Biochemist: Our target is a bacterial SnoaL-like domain-containing protein, possibly just one domain of it: MSVTELPQSPTAGLYQEIQQFYAQQMHLLDDGRVGEWADTFTEDGVFAANAQPVPAVGRAAITEAAAKATEAYAAAGVQRRHWLGMVSVESATPEAVTARCYALVIETPRGGRPEIKASTLCEDRIVRSGGTWRIQDRQITRDDLI

The starting binder is an antibody Fv, numbered sequentially along each chain: VH: DVQLQESGPSLVKPSQTLSLTCSVTGDSIRFMWWSWIRKFPGNRLEYMGYVRSRGRIYYNPSLKSRISITRDTSKNQYYLDLNSVTTEDTATYYCANLVYGYWGQGTLVTVSA VL: DIVLTQSPATLSVTPGNSVSLSCRASQSISSSLHWYQQKSHESPRLLIKAVKIRASGIPSRFSGSGSGTDFTLSINSVETEDFGMYFCQQLYTPPFTFGGGTKLEIK

Computed backbone of the complex, before any changes:
């Protein structure tokens, strides 16, 4: 193979499905609905971020980490919103999608000014599981920690 | 199916550098943690280090002055260099992704004069 | 470093009987404990991830339990292909250490 092949564009329907999935997933997290958010990962799902020294392996570990963080933000009176954009479907089969997007995390203390807390790259492997899309692998790269 | 394959010399002289290549097919090394592990005679497994997304590195402190792990994403390969080897570095070396449980077949490296 | 202590070192069993293998961590590792099987001349094979999640293709006679510092791999009705070495491995903090192993052998 002497020529690098470029990724094929996704179907319009698939792209819309992935956008809807991301929107709903982030709404769950930002609303503090941690259990439902964690259900958007496979049971053996992986969440890894360069802000953390190790990956979270399995939905149970993902739920635990998110619950602790959500409790801390609630106690501090801070609203977080995850804004995902520049979504690109990098590869797709009927059962699996690789996607790449940017995420901005906006934090707003009660009564205060919104502040961009993080600018990140998100790289996801998304699979069909139980009749819906679920994250099998999420890799987060915070730009300030490269 | 994801496959990992170690390659490199099976015999290295003391004080030289042990250099191994892991070739990965079926998945991209751009994502996740890609590790080197070795198994000594007597079945003791030692975690050596990883390379991960964006080329970030971890080295086991017990090896950090002697170990180097690098990668080439265009070839989908990552590499181990272990400097100043002694006979105590004789082991079977594995490349692996511990998150998903992908392992190479292992390559025995003997350090001997 | 997190030390994983496996016991017993050797476990002799007649096929058809059930066994339990122990792994104890020197500090809490929450649910970040994995189990591997390694037969002679083979690479390690992931059996159980995150304490209790069977890896793809692993028979249901393998199960895992525990949390924190004490973990157990159970094999219900051992089969002849199950003999070999078993290692626990933590993925909680690097270096990602392994236990010393339990050899499962025919009685």
């Amino acid at each position: 193979m002497s020529v690098t092949e470029l990724p094929q564009s996704p179907t319009a329907g698939l792209y819309q499905e992935i956008q809807q999935f991301y929107a709903q997933q982030m709404h769950l997290l930002d609303d503090g609905r941690v259990g439902e958010w964690a259900d958007t990962f496979t049971e053996d799902g992986v969440f890894a971020a360069n802000a953390q020294p190790v990956p979270a392996v399995g939905r149970a570990a993902i739920t635990e980490a998110a619950a602790k963080a959500t409790e801390a933000y609630a106690a501090a009176g801070v609203q977080r919103r995850h804004w995902l954009g520049m979504v690109s479907v990098e590869s797709a089969t009927p059962e699996a999608v690789t996607a790449r997007c940017y995420a901005l995390v906006i934090e707003t203390p009660r009564g205060g000014r919104p502040e961009i807390k993080a600018s990140t790259l998100c790289e996801d492997r998304i699979v069909r599981s139980g009749g819906t899309w679920r994250i099998q692998d999420r890799q987060i790269t915070r730009d300030d920690l490269i | 199916d994801v496959q990992l394959q170690e390659s490199g010399p099976s015999l290295v002289k003391p004080s030289q550098t042990l250099s191994l290549t892991c070739s990965v097919t079926g998945d991209s090394i751009r994502f996740m943690w890609w590790s080197w592990i070795r198994k000594f005679p007597g079945n003791r497994l030692e975690y050596m280090g990883y390379v991960r997304s964006r080329g970030r590195i971890y080295y086991n402190p017990s090896l950090k002055s002697r170990i180097s792990i690098t990668r080439d994403t265009s070839k989908n390969q990552y590499y181990l260099d272990l400097n100043s080897v002694t006979t105590e570095d004789t082991a079977t070396y594995y490349c692996a992704n511990l998150v998903y449980g992908y392992w190479g077949q292992g390559t025995l490296v003997t350090v001997s004069a | 470093d997190i030390v994983l202590t496996q016991s017993p070192a050797t476990l002799s069993v007649t096929p058809g009987n059930s066994v339990s293998l122990s792994c104890r961590a020197s500090q809490s590792i929450s649910s970040s404990l994995h189990w591997y099987q390694q037969k002679s001349h083979e690479s390690p094979r992931l059996l159980i991830k995150a304490v209790k999640i069977r890896a793809s293709g692993i028979p249901s006679r393998f199960s895992g339990s525990g949390s924190g510092t004490d973990f157990t791999l159970s094999i219900n009705s051992v089969e002849t292909e199950d003999f070999g070495m078993y290692f626990c491995q933590q993925l909680y903090t690097p270096p990602f250490t392994f236990g010393g192993g339990t050899k499962l052998e025919i009685k």

How does it sit?

Structural biologist: All structures and binding effects here are computed, not measured, and may be mistaken. Heavy-chain Trp33 and Val99 and light-chain His34 and Phe96 cover a hydrophobic target patch of Val46, Ala48, Val54, Pro55 and Val57. Around it, heavy-chain Asp27 and Arg30 form salt bridges with target Arg125 and Glu123, and light-chain Lys49 with target Asp44. We'll give binder residues their chain; the others are the target's.

Biochemist: Heavy-chain Trp33 rests on Ala48, Val54 and Pro55, and light-chain Lys49 pairs with Asp44. Is heavy-chain W33F with light-chain K49H likely to hurt the interaction?

Structural biologist: Yes, it likely hurts it badly, so the start remains our baseline. No reliable pose emerges. A smaller ring may cover less of the patch, and mostly neutral histidine may lose the salt bridge.

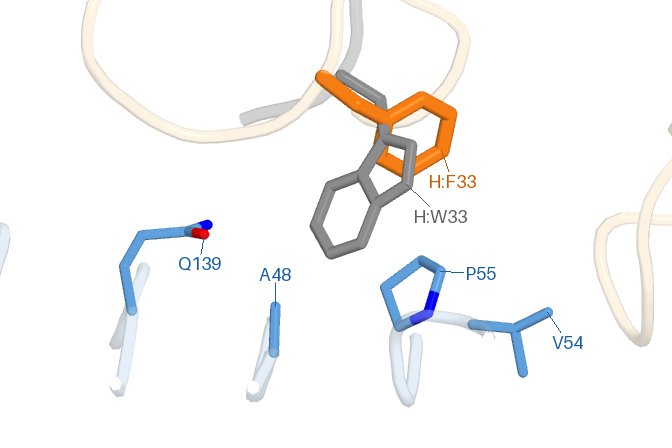
Heavy-chain W33F laid onto the baseline pose, with the old side chain gray, the new one orange, and target Ala48, Val54 and Pro55 blue. Throughout, dashed lines are the polar contacts of just the one model drawn; the description keeps to bonds found in a majority of the models.

Biochemist: Light-chain Pro94 only grazes Pro53 and Val54. Were the binder to carry light-chain P94L with heavy-chain W33Y, how would it fare?

Structural biologist: Likely far better, and this becomes the baseline. Heavy-chain Tyr33 hydrogen-bonds to the Gln52 backbone and lies against Pro53 and Pro55, while light-chain Leu94 covers Pro53 and Val54. Both plausibly suit a loop offering nonpolar side chains and exposed backbone.

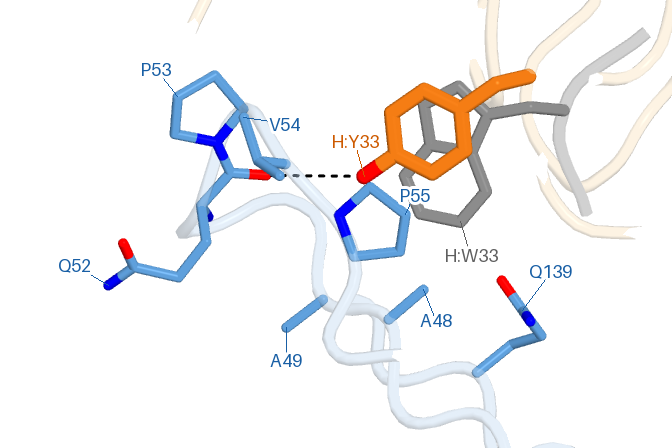
Heavy-chain W33Y with target Gln52, Pro53, Val54 and Pro55.

Biochemist: Heavy-chain Phe31 leans on Glu123, and heavy-chain Met32 on Gln139. Is the F31K/M32Q mutant predicted to bind more weakly or more strongly?

Structural biologist: Probably neither, so the baseline stays. Heavy-chain Lys31 gains a salt bridge to Glu123, but heavy-chain Gln32 hardly reaches Asp137 and Gln139. Gain and loss may cancel.

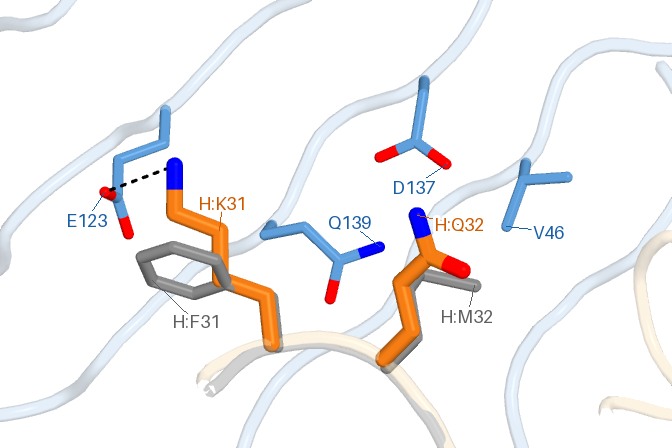
Heavy-chain F31K/M32Q with target Glu123, Asp137 and Gln139.

Biochemist: Heavy-chain Tyr50 hydrogen-bonds to the Pro53 backbone, and light-chain Ser31 brushes Ala60 and Ala61. What is the predicted effect of heavy-chain Y50P with light-chain S31M?

Structural biologist: None. We keep the baseline. Light-chain Met31 meets Ala60, heavy-chain Pro50 loses contact, and the pose shifts, costing heavy-chain Arg52 its bonds to the target backbone. New contacts, including heavy-chain Arg30 with Thr141, may compensate.

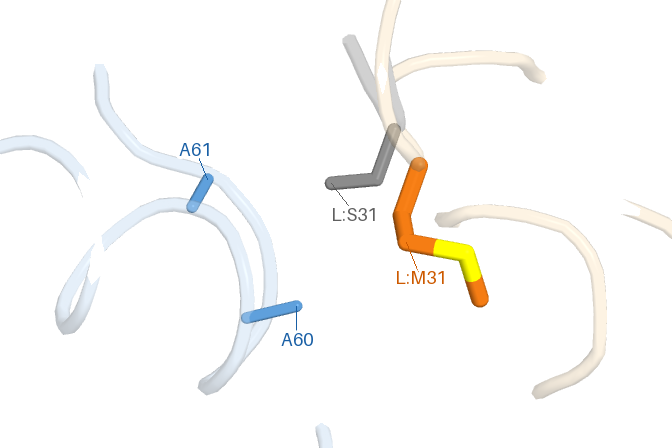
Light-chain S31M with target Ala60 and Ala61.

Biochemist: Heavy-chain Arg56 hydrogen-bonds to the Leu145 backbone, and light-chain Leu94 covers Pro53 and Val54. Is heavy-chain R56S with light-chain L94W expected to bind more tightly?

Structural biologist: No, predicted binding is weaker, and neither is kept. Heavy-chain Ser56 makes no lasting contact, and light-chain Trp94 only skims Val54. Tryptophan may be too bulky there, though the lost hydrogen bond could also matter.

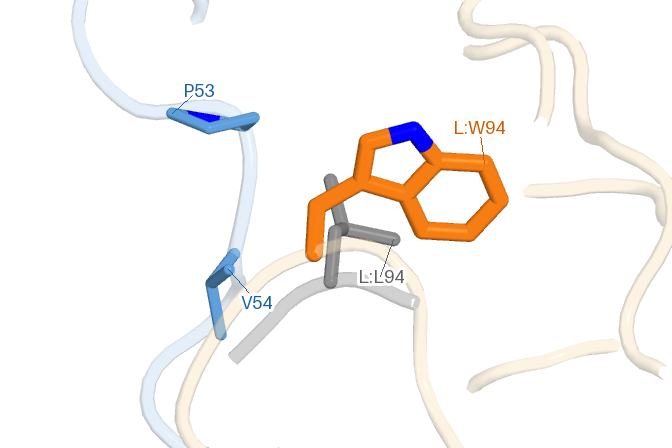
Light-chain L94W with target Pro53 and Val54.

Biochemist: Heavy-chain Arg52 hydrogen-bonds to the backbone of Ala49 and Gln52, and light-chain Lys49 pairs with Asp44. How do you rate heavy-chain R52G with light-chain K49F?

Structural biologist: It probably falls far short of the baseline, which stays. There is no dependable pose to inspect, but neither replacement can supply those polar side-chain interactions, which may explain it.

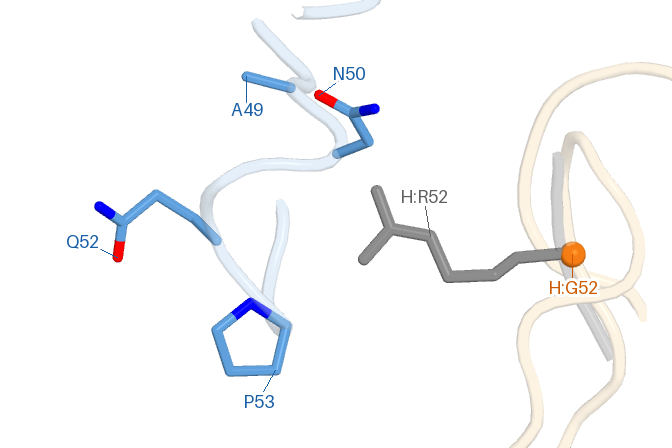
Heavy-chain R52G laid onto the baseline pose, with target Ala49, Asn50 and Gln52.

Biochemist: Heavy-chain Phe31 touches Glu123, while light-chain Leu91 grazes Val54, Pro55 and Val57. Would heavy-chain F31Y with light-chain L91K hurt?

Structural biologist: Yes, likely severely, so both are dropped. Again the pose is uncertain. I suspect the cost of putting lysine's charge beside the hydrophobic patch, but cannot exclude the tyrosine.

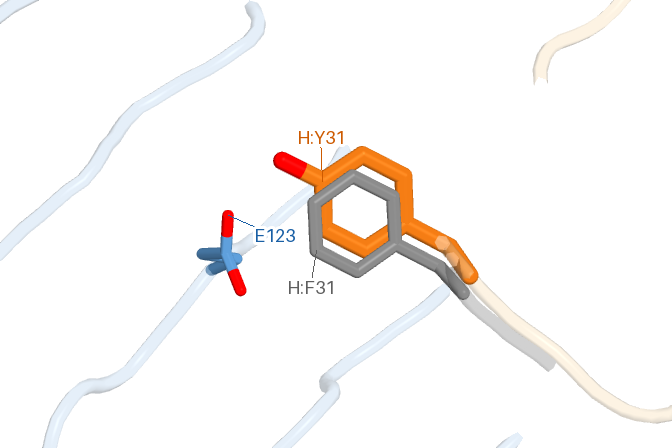
Heavy-chain F31Y laid onto the baseline pose, with target Glu123.

Biochemist: Light-chain Phe96 presses against Val54, which light-chain Thr93 just brushes. How would T93P/F96S fare?

Structural biologist: Likely far worse, leaving the baseline unchanged. Neither new residue holds a contact, light-chain Leu94 leaves Pro53, and light-chain Ser30 loses its hydrogen bond to Glu64. Serine probably uncovers Val54, and proline may distort the binder's loop.

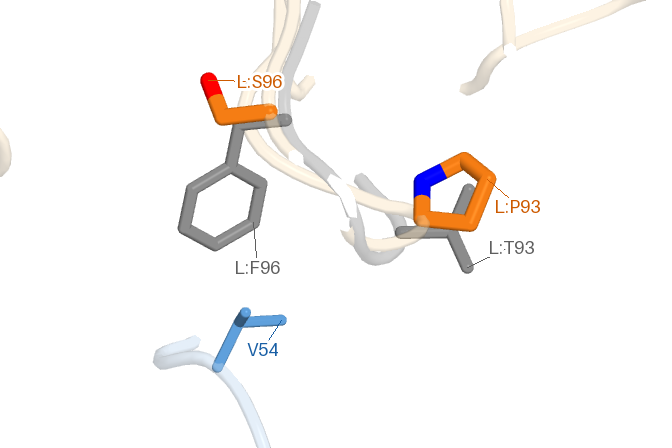
Light-chain T93P/F96S with target Val54.

Biochemist: Heavy-chain Ser53 has no stable contact, while heavy-chain Phe31 and Met32 touch Glu123 and Gln139. Is the predicted binding of F31K/M32Q/S53L weaker or stronger?

Structural biologist: Roughly equal, most likely, so it isn't adopted. Heavy-chain Lys31 pairs with Glu123 and heavy-chain Leu53 reaches Thr141, but the looser fit of heavy-chain Gln32 may offset them.

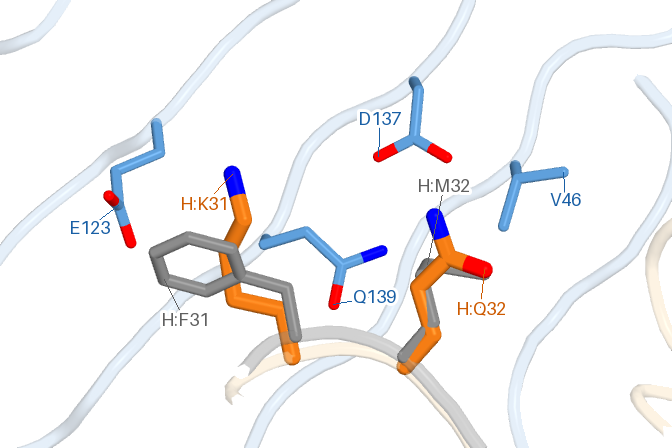
Heavy-chain F31K/M32Q with target Val46, Glu123, Asp137 and Gln139.

Biochemist: Now take heavy-chain F31K/S53L/R56G, which also replaces the arginine bonded to Leu145. The predicted consequence?

Structural biologist: Improvement. This is the new baseline, although none of the new residues makes a steady contact to explain it. Elsewhere, heavy-chain Met32 gains Ala48 and heavy-chain Arg54 gains Thr141. Retaining methionine may help, or glycine may let the binder's loop settle differently.

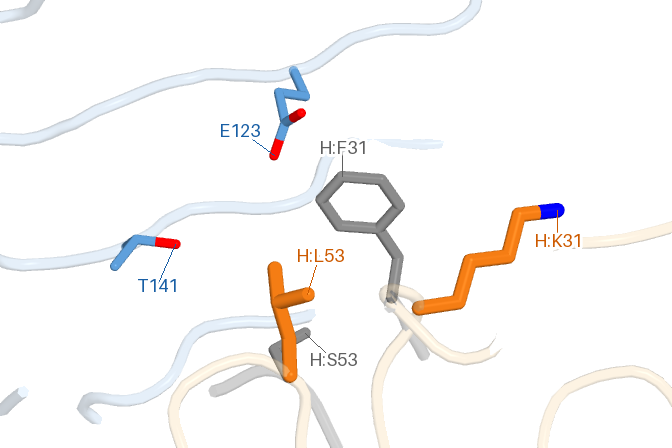
Heavy-chain F31K/S53L with target Glu123 and Thr141.

Biochemist: Heavy-chain Arg54 lies against Thr141 and Ile146, and light-chain Ser31 skims Ala60 and Ala61. Is heavy-chain R54A with light-chain S31V expected to bind more tightly?

Structural biologist: Yes, it is predicted to, and both join the baseline. Heavy-chain Ala54 sits against Asn50, and light-chain Val31 against both helical alanines. Valine plausibly suits that small nonpolar surface, while trimming the arginine may let its loop approach Asn50.

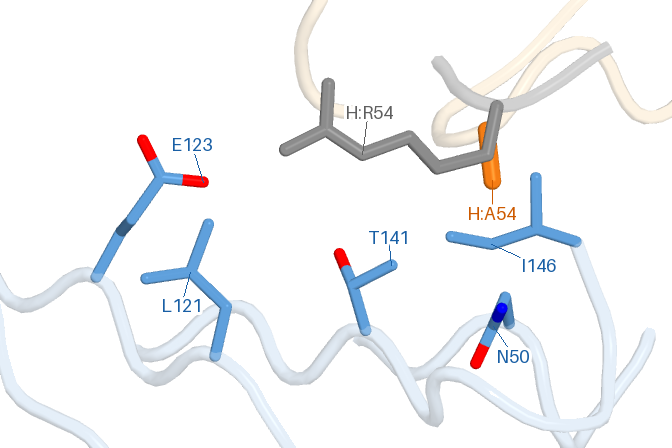
Heavy-chain R54A with target Asn50, Thr141 and Ile146.

Biochemist: Heavy-chain Arg52 now hydrogen-bonds to the backbone of Ala49, Asn50 and Gln52, and light-chain Ile53 rests on Glu43 and Asp44. Evaluate heavy-chain R52H with light-chain I53Q.

Structural biologist: It probably underperforms by a wide margin, so the baseline holds. Light-chain Gln53 keeps the packing and adds a hydrogen bond to Glu43. Heavy-chain His52 still touches Asn50 but loses the backbone bonds, and the salt bridges to Glu123 disappear. Histidine likely lacks arginine's reach and array of donors.

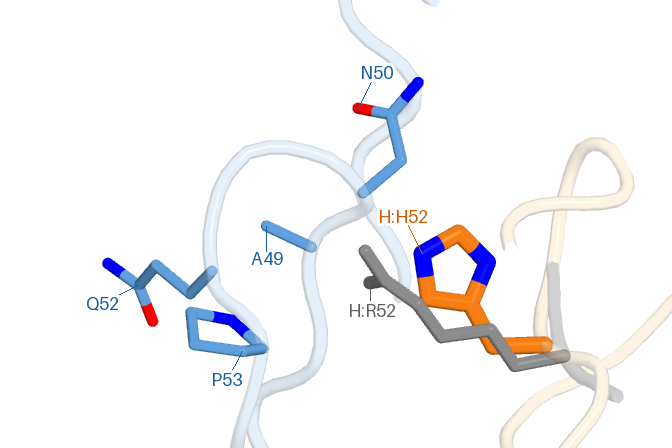
Heavy-chain R52H with target Ala49, Asn50 and Gln52.

Biochemist: Heavy-chain Leu53 now nestles against Ala49, Asn50 and Gln139. Light-chain Tyr92 grazes Val54, and light-chain Leu94 covers Pro53 and Val54. Is heavy-chain L53S with light-chain Y92K/L94P likely to hurt?

Structural biologist: Yes, probably a great deal, and none is kept. Heavy-chain Ser53 hydrogen-bonds to Gln139 and light-chain Lys92 pairs with Glu64, while light-chain Pro94 scarcely reaches Pro53. The new polar contacts apparently cannot repay the packing lost with both leucines.

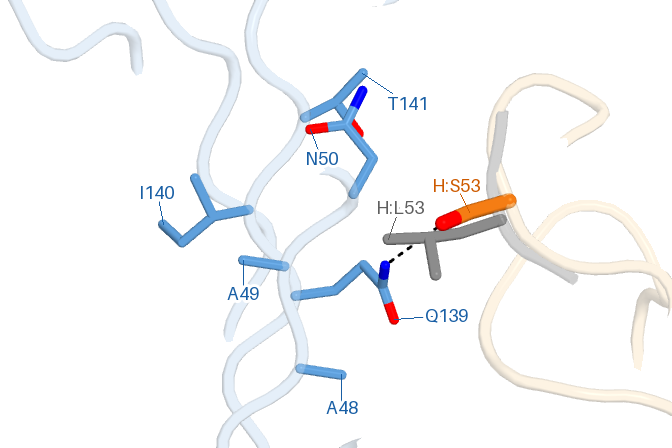
Heavy-chain L53S with target Ala49, Asn50 and Gln139.

Biochemist: Heavy-chain Tyr50 bonds to the Pro53 backbone, and light-chain Lys52 brushes Glu43. How would heavy-chain Y50N with light-chain K52F fare?

Structural biologist: Likely worse, so the baseline stands. Neither replacement holds a contact, and heavy-chain Arg52 loses its bond to Ala49. Since the earlier proline mutant tolerates losing this tyrosine, the difference may lie in that mutant's shifted pose or in the accompanying mutations.

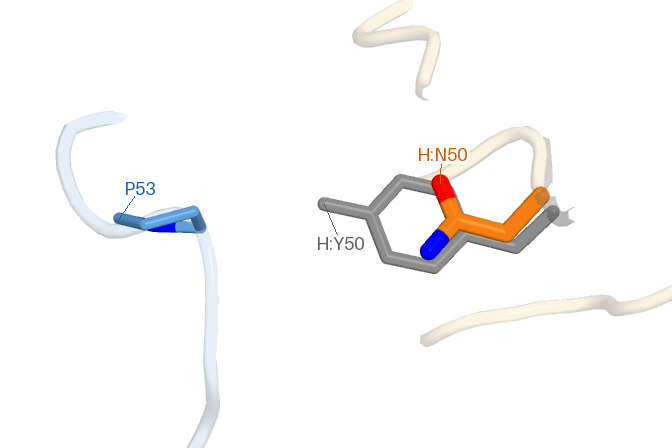
Heavy-chain Y50N with target Pro53.

Biochemist: Heavy-chain Tyr33 bonds to the Gln52 and Pro53 backbone and lies along Pro53 to Pro55, while light-chain Leu94 covers Pro53 and Val54. Is heavy-chain Y33W with light-chain L94P predicted to bind more tightly?

Structural biologist: No, it is expected to bind more weakly and isn't kept. Heavy-chain Trp33 packs broadly and retains the Pro53 bond but lacks the one to Gln52, and light-chain Pro94 only grazes Val54. Either loss could contribute.

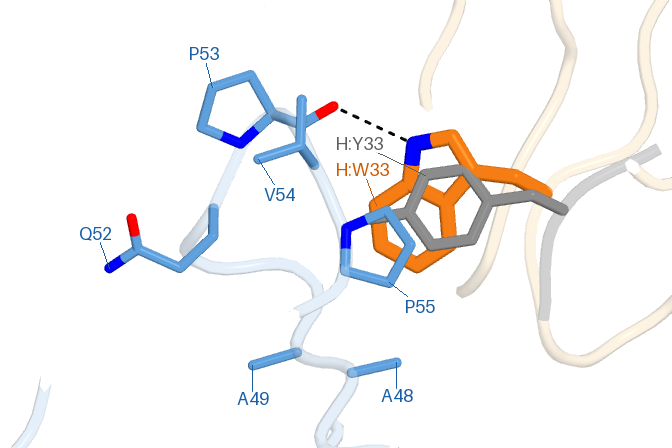
Heavy-chain Y33W with target Ala48, Gln52, Pro53 and Pro55.

Biochemist: Which design comes out best overall?

Structural biologist: The one with heavy-chain F31K/W33Y/S53L/R54A/R56G and light-chain S31V/P94L, confidently posed and predicted to bind far better than the start: VH: DVQLQESGPSLVKPSQTLSLTCSVTGDSIRKMYWSWIRKFPGNRLEYMGYVRLAGGIYYNPSLKSRISITRDTSKNQYYLDLNSVTTEDTATYYCANLVYGYWGQGTLVTVSA VL: DIVLTQSPATLSVTPGNSVSLSCRASQSISVSLHWYQQKSHESPRLLIKAVKIRASGIPSRFSGSGSGTDFTLSINSVETEDFGMYFCQQLYTLPFTFGGGTKLEIK

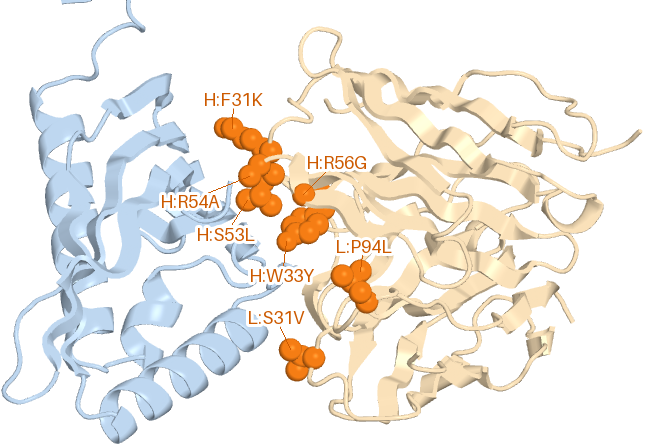
The final complex, with the target pale blue, the binder pale orange and side chains that differ from the start as orange spheres.

Biochemist: So what does this target want from a binder?

Structural biologist: The mutations come in groups, so individual roles are inferred. The predictions favor nonpolar cover over target Pro53 to Pro55, from heavy-chain Tyr33 and Val99 and light-chain Leu94 and Phe96, with hydrogen bonds to the adjoining backbone from heavy-chain Tyr33, Tyr50 and Arg52. They favor further nonpolar packing from heavy-chain Met32, Leu53 and Ala54 and light-chain Val31. At the acidic edges they favor positive charges: light-chain Lys49 for Asp44, and heavy-chain Arg30 and Lys31 for Glu123.

They disfavor mutants that shorten heavy-chain Arg52, replace light-chain Lys49, put a charge at light-chain position 91, shrink light-chain Phe96, or exchange light-chain Leu94 for proline or tryptophan. An extra salt bridge gained at the expense of packing brings no predicted benefit here.